Mutating an antibody Fv against a Micromonospora flavin reductase

The starting design is an antibody Fv that sits across a mostly helical surface of a Micromonospora flavin reductase, with its light chain supplying most of the contacts.

Target sequence, possibly one domain of the protein: MWTCDACGRDWPCPATRATPTDAARRATLIPEFSRITRRAIRDLRGRPGGPDPIAIVRRFLWFLPLTDEEARAVALRLR

Starting design: VH: EVQLQESGPSLVKPSQTLSLTCSVTGDSITSNDWSWIRKFPGNKLEYMGYIDSNGSAAYHPSLKSRISITRDTSKNQYYLQLNSVTTEDTATYYCASNDGDVWGAGTTVTVSS VL: DIVLTQSPATLSVTPGDSVSLSCRASQSDVGIVHWYQQKSHESPRLLIKYDTVRASGIPSRFSGSGSGTDFTLSINSVETEDFGMYFCQQILQWPTTFGGGTKLEIK

Modelled complex:
């Protein structure tokens, strides 16, 4: 599911998302977390009261500095 | 206003190392991610790699064995080093912010005997 | 690596025409593009970010869209300053890659 077993919060954990990511790490994260984001949009938007797609993009692509307009564009493309 | 300017040799012999400097003004290089991009004869663009705000770099896999991107924060400059060049490395080299918003003017480098 | 195929290679138009430039990705899972213009003897200029978001200072006659593996840059009523090369860049796969470009030229 979309919850961290260790801390009980939304996965990825706030502590993980607060940790700086370096260039080499981001190169591997981008394709992986783009696919995760598509899956999360499918899974979380299918629920009553599901989160805004912008919030999903910011949560799973946290290492990209996106404006709200940019995050919306990414969410529309990844759904 | 952020500005970027490339500097370095216009002619490099095969097997030598190509070294370029990008001078950044109007912003600290630690506040952004910065890339090197080259344009070959025939208008083909290649993204070579970037250096992030922490000084870590990522490289195009085809270049990984011979490329290095580094920086000097005290000079507000970042650098491209491309080892063992061949005539196929002849291109116009650009430095740019990694989001593509700001580009240098470009510097043409010819690799020739 | 993701290959981006831009078509047509050259597009000849009269100022005032409306045009669409195509960019197609070789793989379909995830893709979103930036679009750039490059005029002769100039650096590339960012036009459109993330398929649809105009960069700062870009006229509203430029717009972008994407569906599946297909991405489109549209120019409504081409002006004389619009002639030049146009490149797409995919940014969600590593390495990030550019299309081969479309030359927009005066008829």
């Amino acid at each position: 599911m979309w919850t961290c077993d260790a801390c009980g919060r939304d996965w990825p954990c706030p502590a993980t998302r607060a940790t700086p990511t370096d260039a080499a790490r981001r190169a591997t994260l981008i394709p992986e977390f783009s696919r995760i984001t598509r899956r999360a949009i499918r899974d979380l938007r299918g629920r009553p009261g599901g989160p805004d797609p912008i919030a999903i993009v910011r949560r799973f692509l946290w290492f990209l500095p996106l404006t709200d307009e940019e995050a919306r564009a990414v969410a529309l493309r990844l759904r | 206003e952020v500005q970027l300017q490339e500097s370095g040799p216009s002619l490099v012999k095969p097997s030598q190392t190509l070294s370029l400097t990008c001078s950044v003004t109007g912003d600290s290089i630690t506040s952004n991610d910065w890339s090197w991009i080259r344009k070959f004869p025939g208008n083909k663009l290649e993204y070579m790699g970037y250096i992030d705000s922490n000084g870590s770099a990522a490289y195009h896999p085809s270049l990984k064995s011979r490329i290095s991107i580094t920086r000097d924060t005290s000079k507000n400059q970042y650098y491209l080093q491309l080892n063992s060049v061949t005539t196929e490395d002849t291109a116009t080299y650009y430095c740019a912010s990694n989001d593509g918003d700001v580009w240098g003017a470009g510097t043409t480098v010819t690799v020739s005997s | 690596d993701i290959v981006l195929t831009q078509s047509p290679a050259t597009l000849s138009v009269t100022p005032g025409d409306s045009v669409s430039l195509s960019c197609r990705a070789s793989q379909s899972d995830v893709g979103i593009v930036h679009w750039y213009q490059q005029k002769s003897h100039e650096s590339p200029r960012l036009l459109i970010k993330y398929d649809t978001v105009r960069a700062s200072g870009i006229p509203s006659r430029f717009s972008g869209s994407g569906s599946g593996t297909d991405f489109t840059l549209s120019i409504n009523s081409v002006e004389t300053e619009d002639f030049g090369m146009y490149f797409c860049q995919q940014i969600l796969q590593w390495p990030t890659t550019f299309g081969g470009g479309t030359k927009l030229e005066i008829k």

Heavy and light chain residues carry the prefixes H: and L:, numbered sequentially along each chain, and target residues have no prefix. Every structure and outcome here comes from computation, and no affinity has been measured.

The heavy chain covers D22, A23 and R26. On the light chain, CDR-L3 rests against A27 and I30, CDR-L1 reaches S34, R38, V74, R77 and L78, and CDR-L2 lies over L66, E69, E70, V74 and R77. Each candidate is made from the running best, initially this design, and compared with it.

1. Problem: H:S56 in CDR-H2 lies against the target's loop residue D22. Should we expect H:S56Y to boost binding? Solution: No, a steep decline is predicted. The candidate has no reliable docked position, perhaps because a large aromatic ring cannot fit where serine meets the loop.

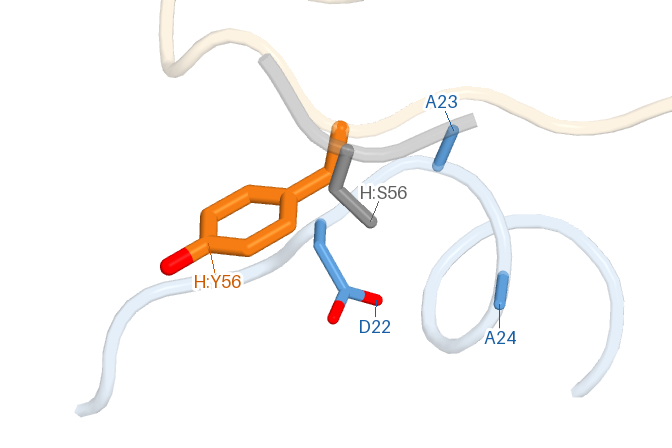
H:S56Y beside D22, A23 and A24, with the old side chain gray, the new one orange and target residues blue. Only one of the repeated predictions is pictured each time, with dashes for its possible hydrogen bonds; the discussion ignores those that don't recur across predictions.

2. Problem: L:D29 hydrogen-bonds to R38 through its backbone, and L:Y50 covers L66, E70 and V74. The claim is that L:D29Q with L:Y50L makes a better binder. Agree or disagree? Solution: Disagree; it is predicted to bind far worse, and its placement is uncertain. Leucine may cover that patch less well than a broad ring, but the mutations are not tested separately.

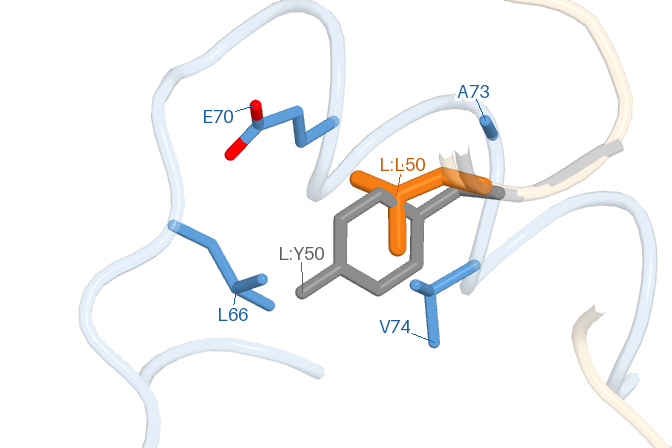
L:Y50L near L66, E70 and V74, overlaid on the earlier design's pose.

3. Problem: H:D33 in CDR-H1 forms a salt bridge with R26, while L:I91 in CDR-L3 only grazes I30. How does predicted affinity change with H:D33W and L:I91L? Solution: It falls sharply, and no convincing complex emerges. Trading arginine's charge partner for a bulky indole is the likelier cause, though the leucine may contribute.

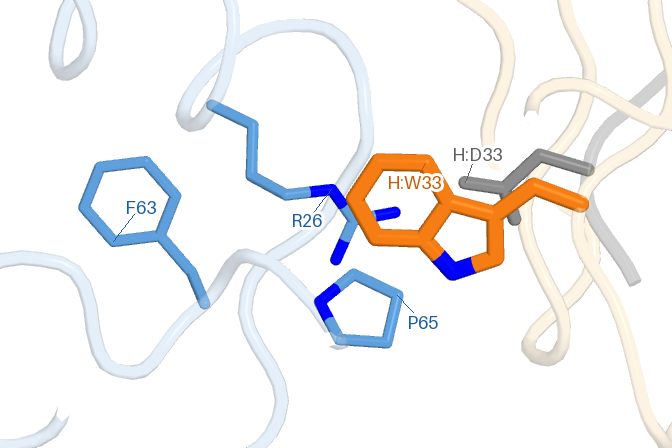
H:D33W with R26, F63 and P65.

4. Problem: L:V30 nestles among S34, R38 and L78, and L:L92 leans on I30. With L:V30L and L:L92M, does the Fv bind more or less avidly than the running best? Solution: Less avidly, by prediction, with no trustworthy pose. Both replacements stay hydrophobic but reach further, so these sites may care about shape as well as greasiness.

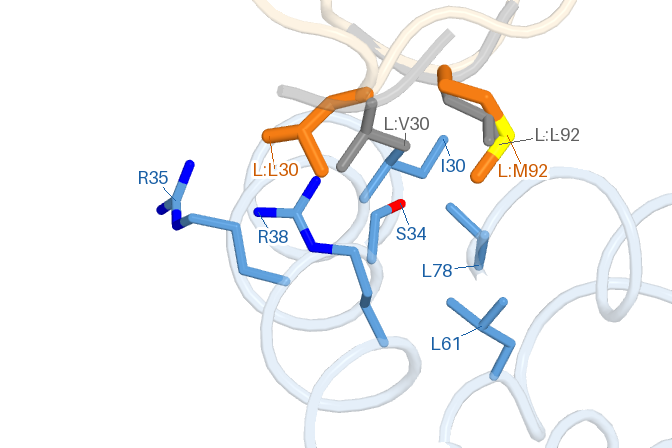
L:V30L and L:L92M amid I30, S34, R38 and L78.

5. Problem: H:D52 touches A23, hydrogen-bonds to its backbone and pairs with R26. L:V53 rests on E69. Should H:D52Y plus L:V53R boost binding? Solution: No, expect a large decline, with the docking unresolved. Arginine next to a glutamate looks attractive, but any benefit may be swamped by losing the compact aspartate's polar contacts.

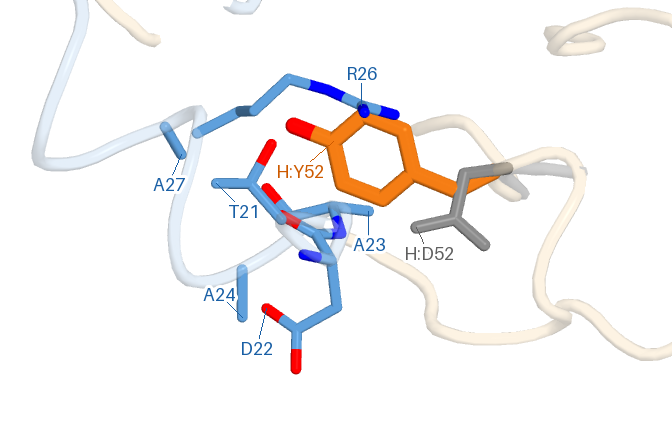
H:D52Y near D22, A23 and R26, overlaid on the earlier design's pose.

6. Problem: In CDR-L3, L:L92 contacts I30, and L:Q93 brushes I30, P31 and R35. The claim is that L:L92Y with L:Q93K improves on the running best. Agree or disagree? Solution: Disagree; predicted binding is much weaker, and the Fv cannot be placed with confidence. Tyrosine could crowd I30, lysine could repel R35, or both.

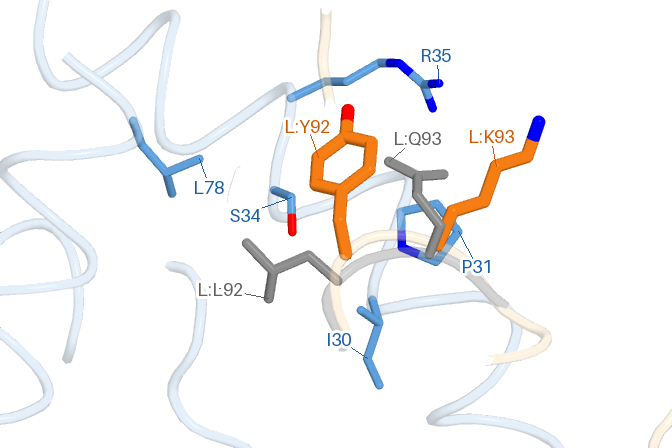
L:L92Y and L:Q93K near I30, P31 and R35, overlaid on the earlier design's pose.

7. Problem: H:Y50 touches A23 and hydrogen-bonds to its backbone, while the backbone of L:D29 bonds to R38. What do H:Y50F and L:D29Y do to predicted affinity? Solution: It falls, leaving no dependable pose. Phenylalanine keeps the ring's bulk without its hydrogen bond, and L:D29Y removes a negative charge near arginines. Either might matter.

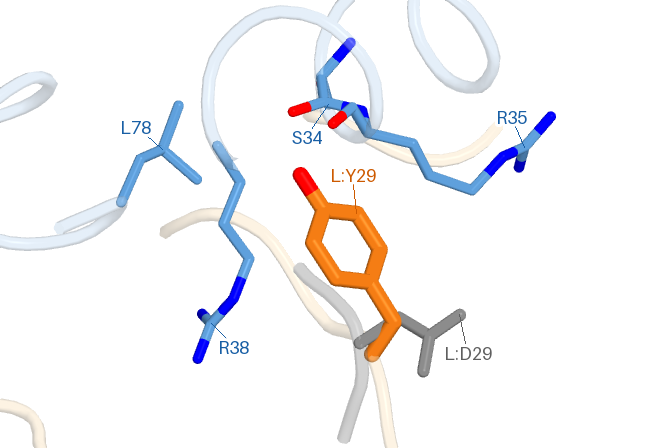
L:D29Y with S34, R35, R38 and L78.

8. Problem: H:A58 sits against A23, and L:D51 both lies along R77 and forms a salt bridge with it. Do H:A58P and L:D51N make the Fv bind more or less avidly? Solution: Far less avidly in the model, which finds no settled arrangement. Asparagine keeps aspartate's shape but loses the charge, and proline may distort the CDR-H2 backbone.

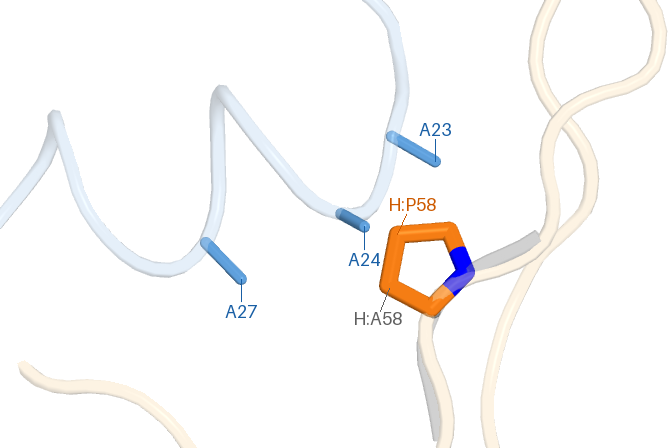
H:A58P near A23, A24 and A27, overlaid on the earlier design's pose.

9. Problem: H:S56 contacts D22, and the framework residue L:K49 pairs with E70. Should we expect a boost from H:S56M and L:K49R? Solution: No, a large drop is predicted, and the binding geometry is unclear. Arginine preserves the charge, so suspicion falls on another large side chain at H:56, although this pair cannot prove it.

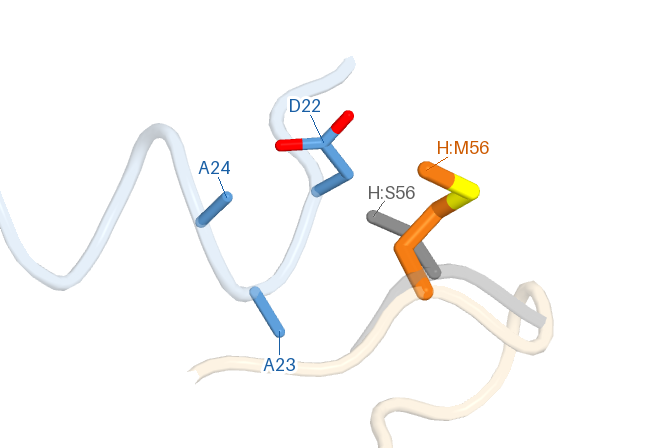
H:S56M beside D22, A23 and A24.

10. Problem: L:D51 in CDR-L2 is the charge partner of R77. The claim is that L:D51Y alone makes a better binder. Agree or disagree? Solution: Disagree; it is computed to bind far worse, without a credible pose. A ring can stack on arginine, but this result and candidate 8 together suggest that R77 prefers a small acid here.

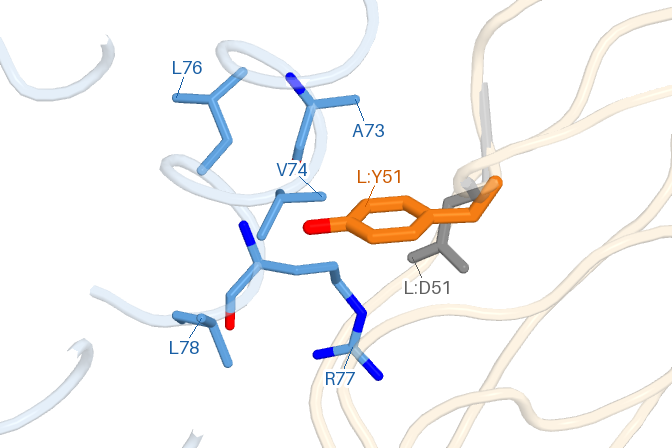
L:D51Y near V74, R77 and L78, overlaid on the earlier design's pose.

11. Problem: H:S56 borders D22. How does H:S56N change predicted affinity? Solution: It holds roughly steady, so serine stays. Asparagine keeps the contact with D22. Set beside tyrosine and methionine, this suggests that the site accepts small polar residues.

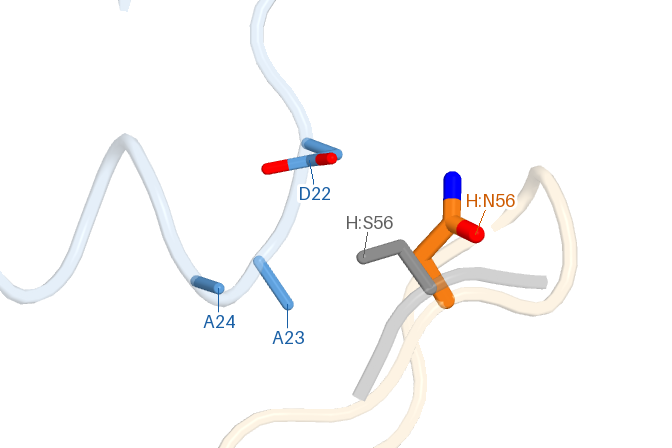
H:S56N beside D22, A23 and A24.

12. Problem: H:Y50 touches A23 and bonds to its backbone, and L:V30 contacts S34, R38 and L78. With H:Y50L and L:V30P, is binding more or less avid? Solution: More avid, by prediction, and this becomes the running best. Leucine keeps the contact with A23, so the hydrogen bond appears dispensable. Proline meets S34, R35 and L78, and may steady CDR-L1 without the extra reach of the leucine tried there earlier. Neither mutation can be credited alone.

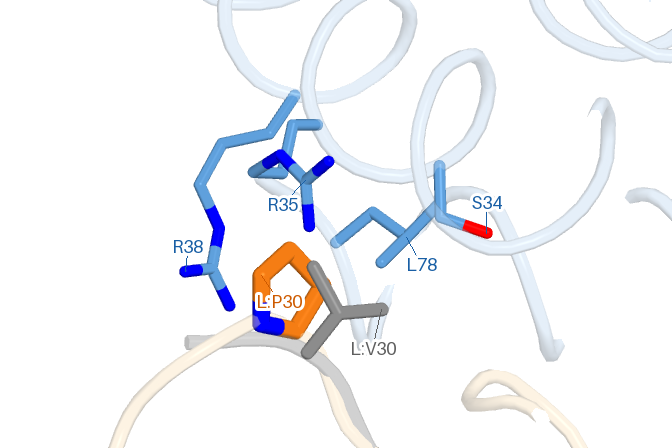
L:V30P with S34, R35, R38 and L78.

13. Problem: H:A57 only skims A23 and A24, and H:D101 in CDR-H3 has no lasting target contact. Should H:A57T with H:D101R boost binding? Solution: Yes, a boost is predicted, and both join the running best. Threonine skims the same residues and arginine makes no persistent contact, so the interface does not explain the gain.

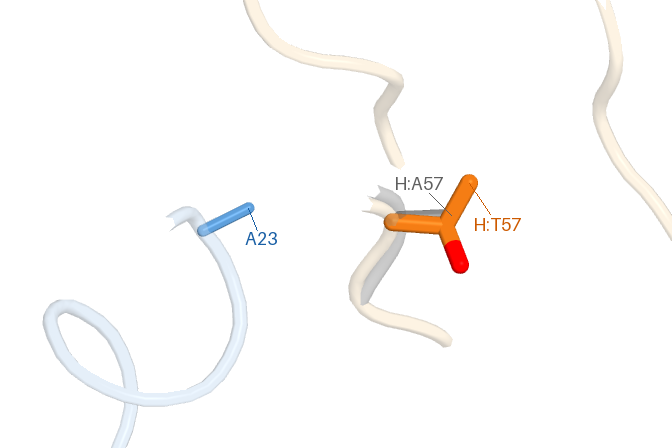
H:A57T next to A23.

14. Problem: In the running best, H:L50 rests on A23 and L:Q93 on P31. The claim is that H:L50T with L:Q93L binds better. Agree or disagree? Solution: Disagree; it is predicted to bind far worse. The new leucine still meets P31, but threonine hardly reaches A23, and a salt bridge that the running best makes between L:D29 and R35 disappears. Thinner packing at A23 is a plausible cause, though L:Q93L may share the blame.

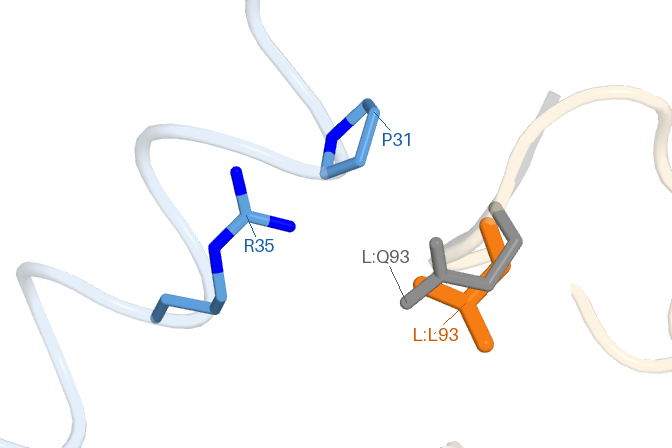
L:Q93L with P31 and R35.

15. Problem: L:G31 in CDR-L1 hydrogen-bonds to R77 through its backbone. What happens to predicted affinity with L:G31I? Solution: It rises greatly, giving a new running best. Isoleucine makes only glancing contact with R77, which gains a hydrogen bond to the backbone of the framework residue L:D70. L:D51 keeps its salt bridge but no longer lies along R77, and the bridge from L:D29 to R35 is lost, so that bridge seems inessential. Replacing flexible glycine may reshape or stiffen the loop, but the contacts alone hardly account for so large a gain.

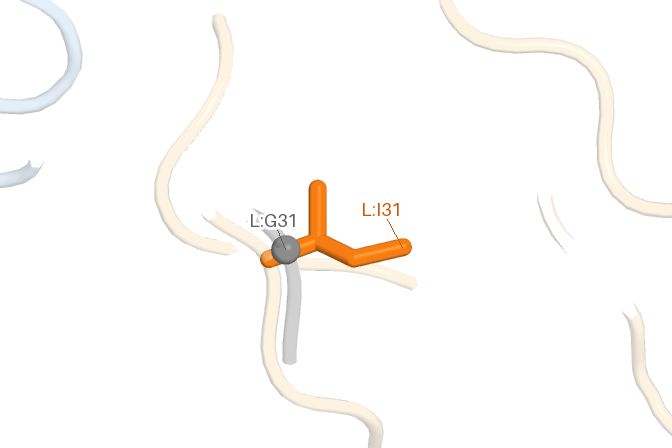
L:G31I, with no target residue close enough to be drawn.

16. Problem: L:S28 in CDR-L1 makes a backbone hydrogen bond to R38 in the running best. Does L:S28V bind more or less avidly? Solution: About equally, by prediction, so serine stays. Valine makes the same bond, as might be expected of a contact that does not use the side chain.

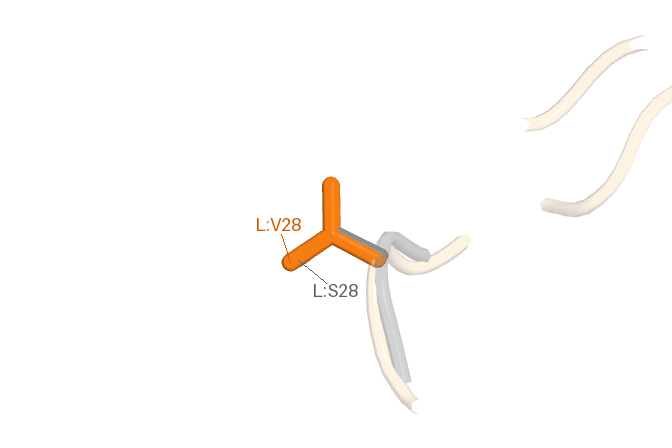
L:S28V, with no target residue near enough to be shown.

The best design overall is candidate 15, carrying H:Y50L, H:A57T, H:D101R, L:V30P and L:G31I. It is predicted to bind far better than the start, and its interface is modelled with confidence.

Final design: VH: EVQLQESGPSLVKPSQTLSLTCSVTGDSITSNDWSWIRKFPGNKLEYMGLIDSNGSTAYHPSLKSRISITRDTSKNQYYLQLNSVTTEDTATYYCASNDGRVWGAGTTVTVSS VL: DIVLTQSPATLSVTPGDSVSLSCRASQSDPIIVHWYQQKSHESPRLLIKYDTVRASGIPSRFSGSGSGTDFTLSINSVETEDFGMYFCQQILQWPTTFGGGTKLEIK

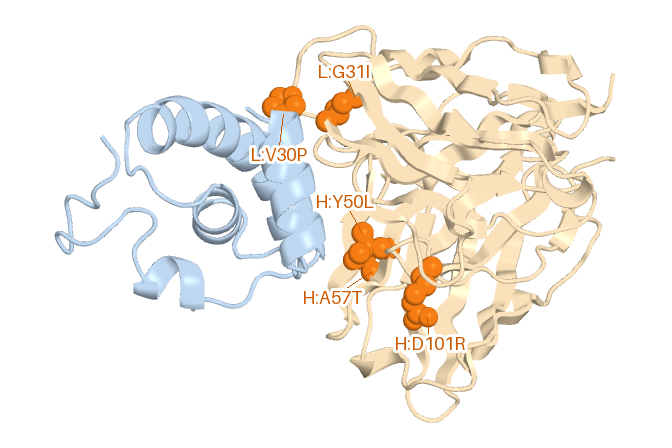
The whole final complex, with the target pale blue, the binder pale orange and side chains that differ from the start as orange spheres.

So what does this target want? The predictions favor matched charges: aspartate at H:33 for R26, aspartate at L:51 for R77, and lysine at L:49 for E70. Around D22 and A23 they favor modest side chains, with leucine at H:50, aspartate at H:52 bonding to the target's backbone, serine or asparagine at H:56, and alanine at H:58. The best design also keeps its nonpolar cover, with L:Y50 over L66 and V74, L:I32 on V74 and R77, L:L92 on I30, and L:W94 on A27.

In CDR-L1, the predictions favor proline at L:30 and isoleucine at L:31, while backbone groups at L:28, L:68 and L:70 hold R38 and R77. They disfavor swapping the interface aspartates for aromatics, adding bulk at H:56 or L:92, and shrinking H:50 to threonine. The firmest lessons come from the single mutations at H:56, L:51 and L:31, since most of the others rest on paired changes.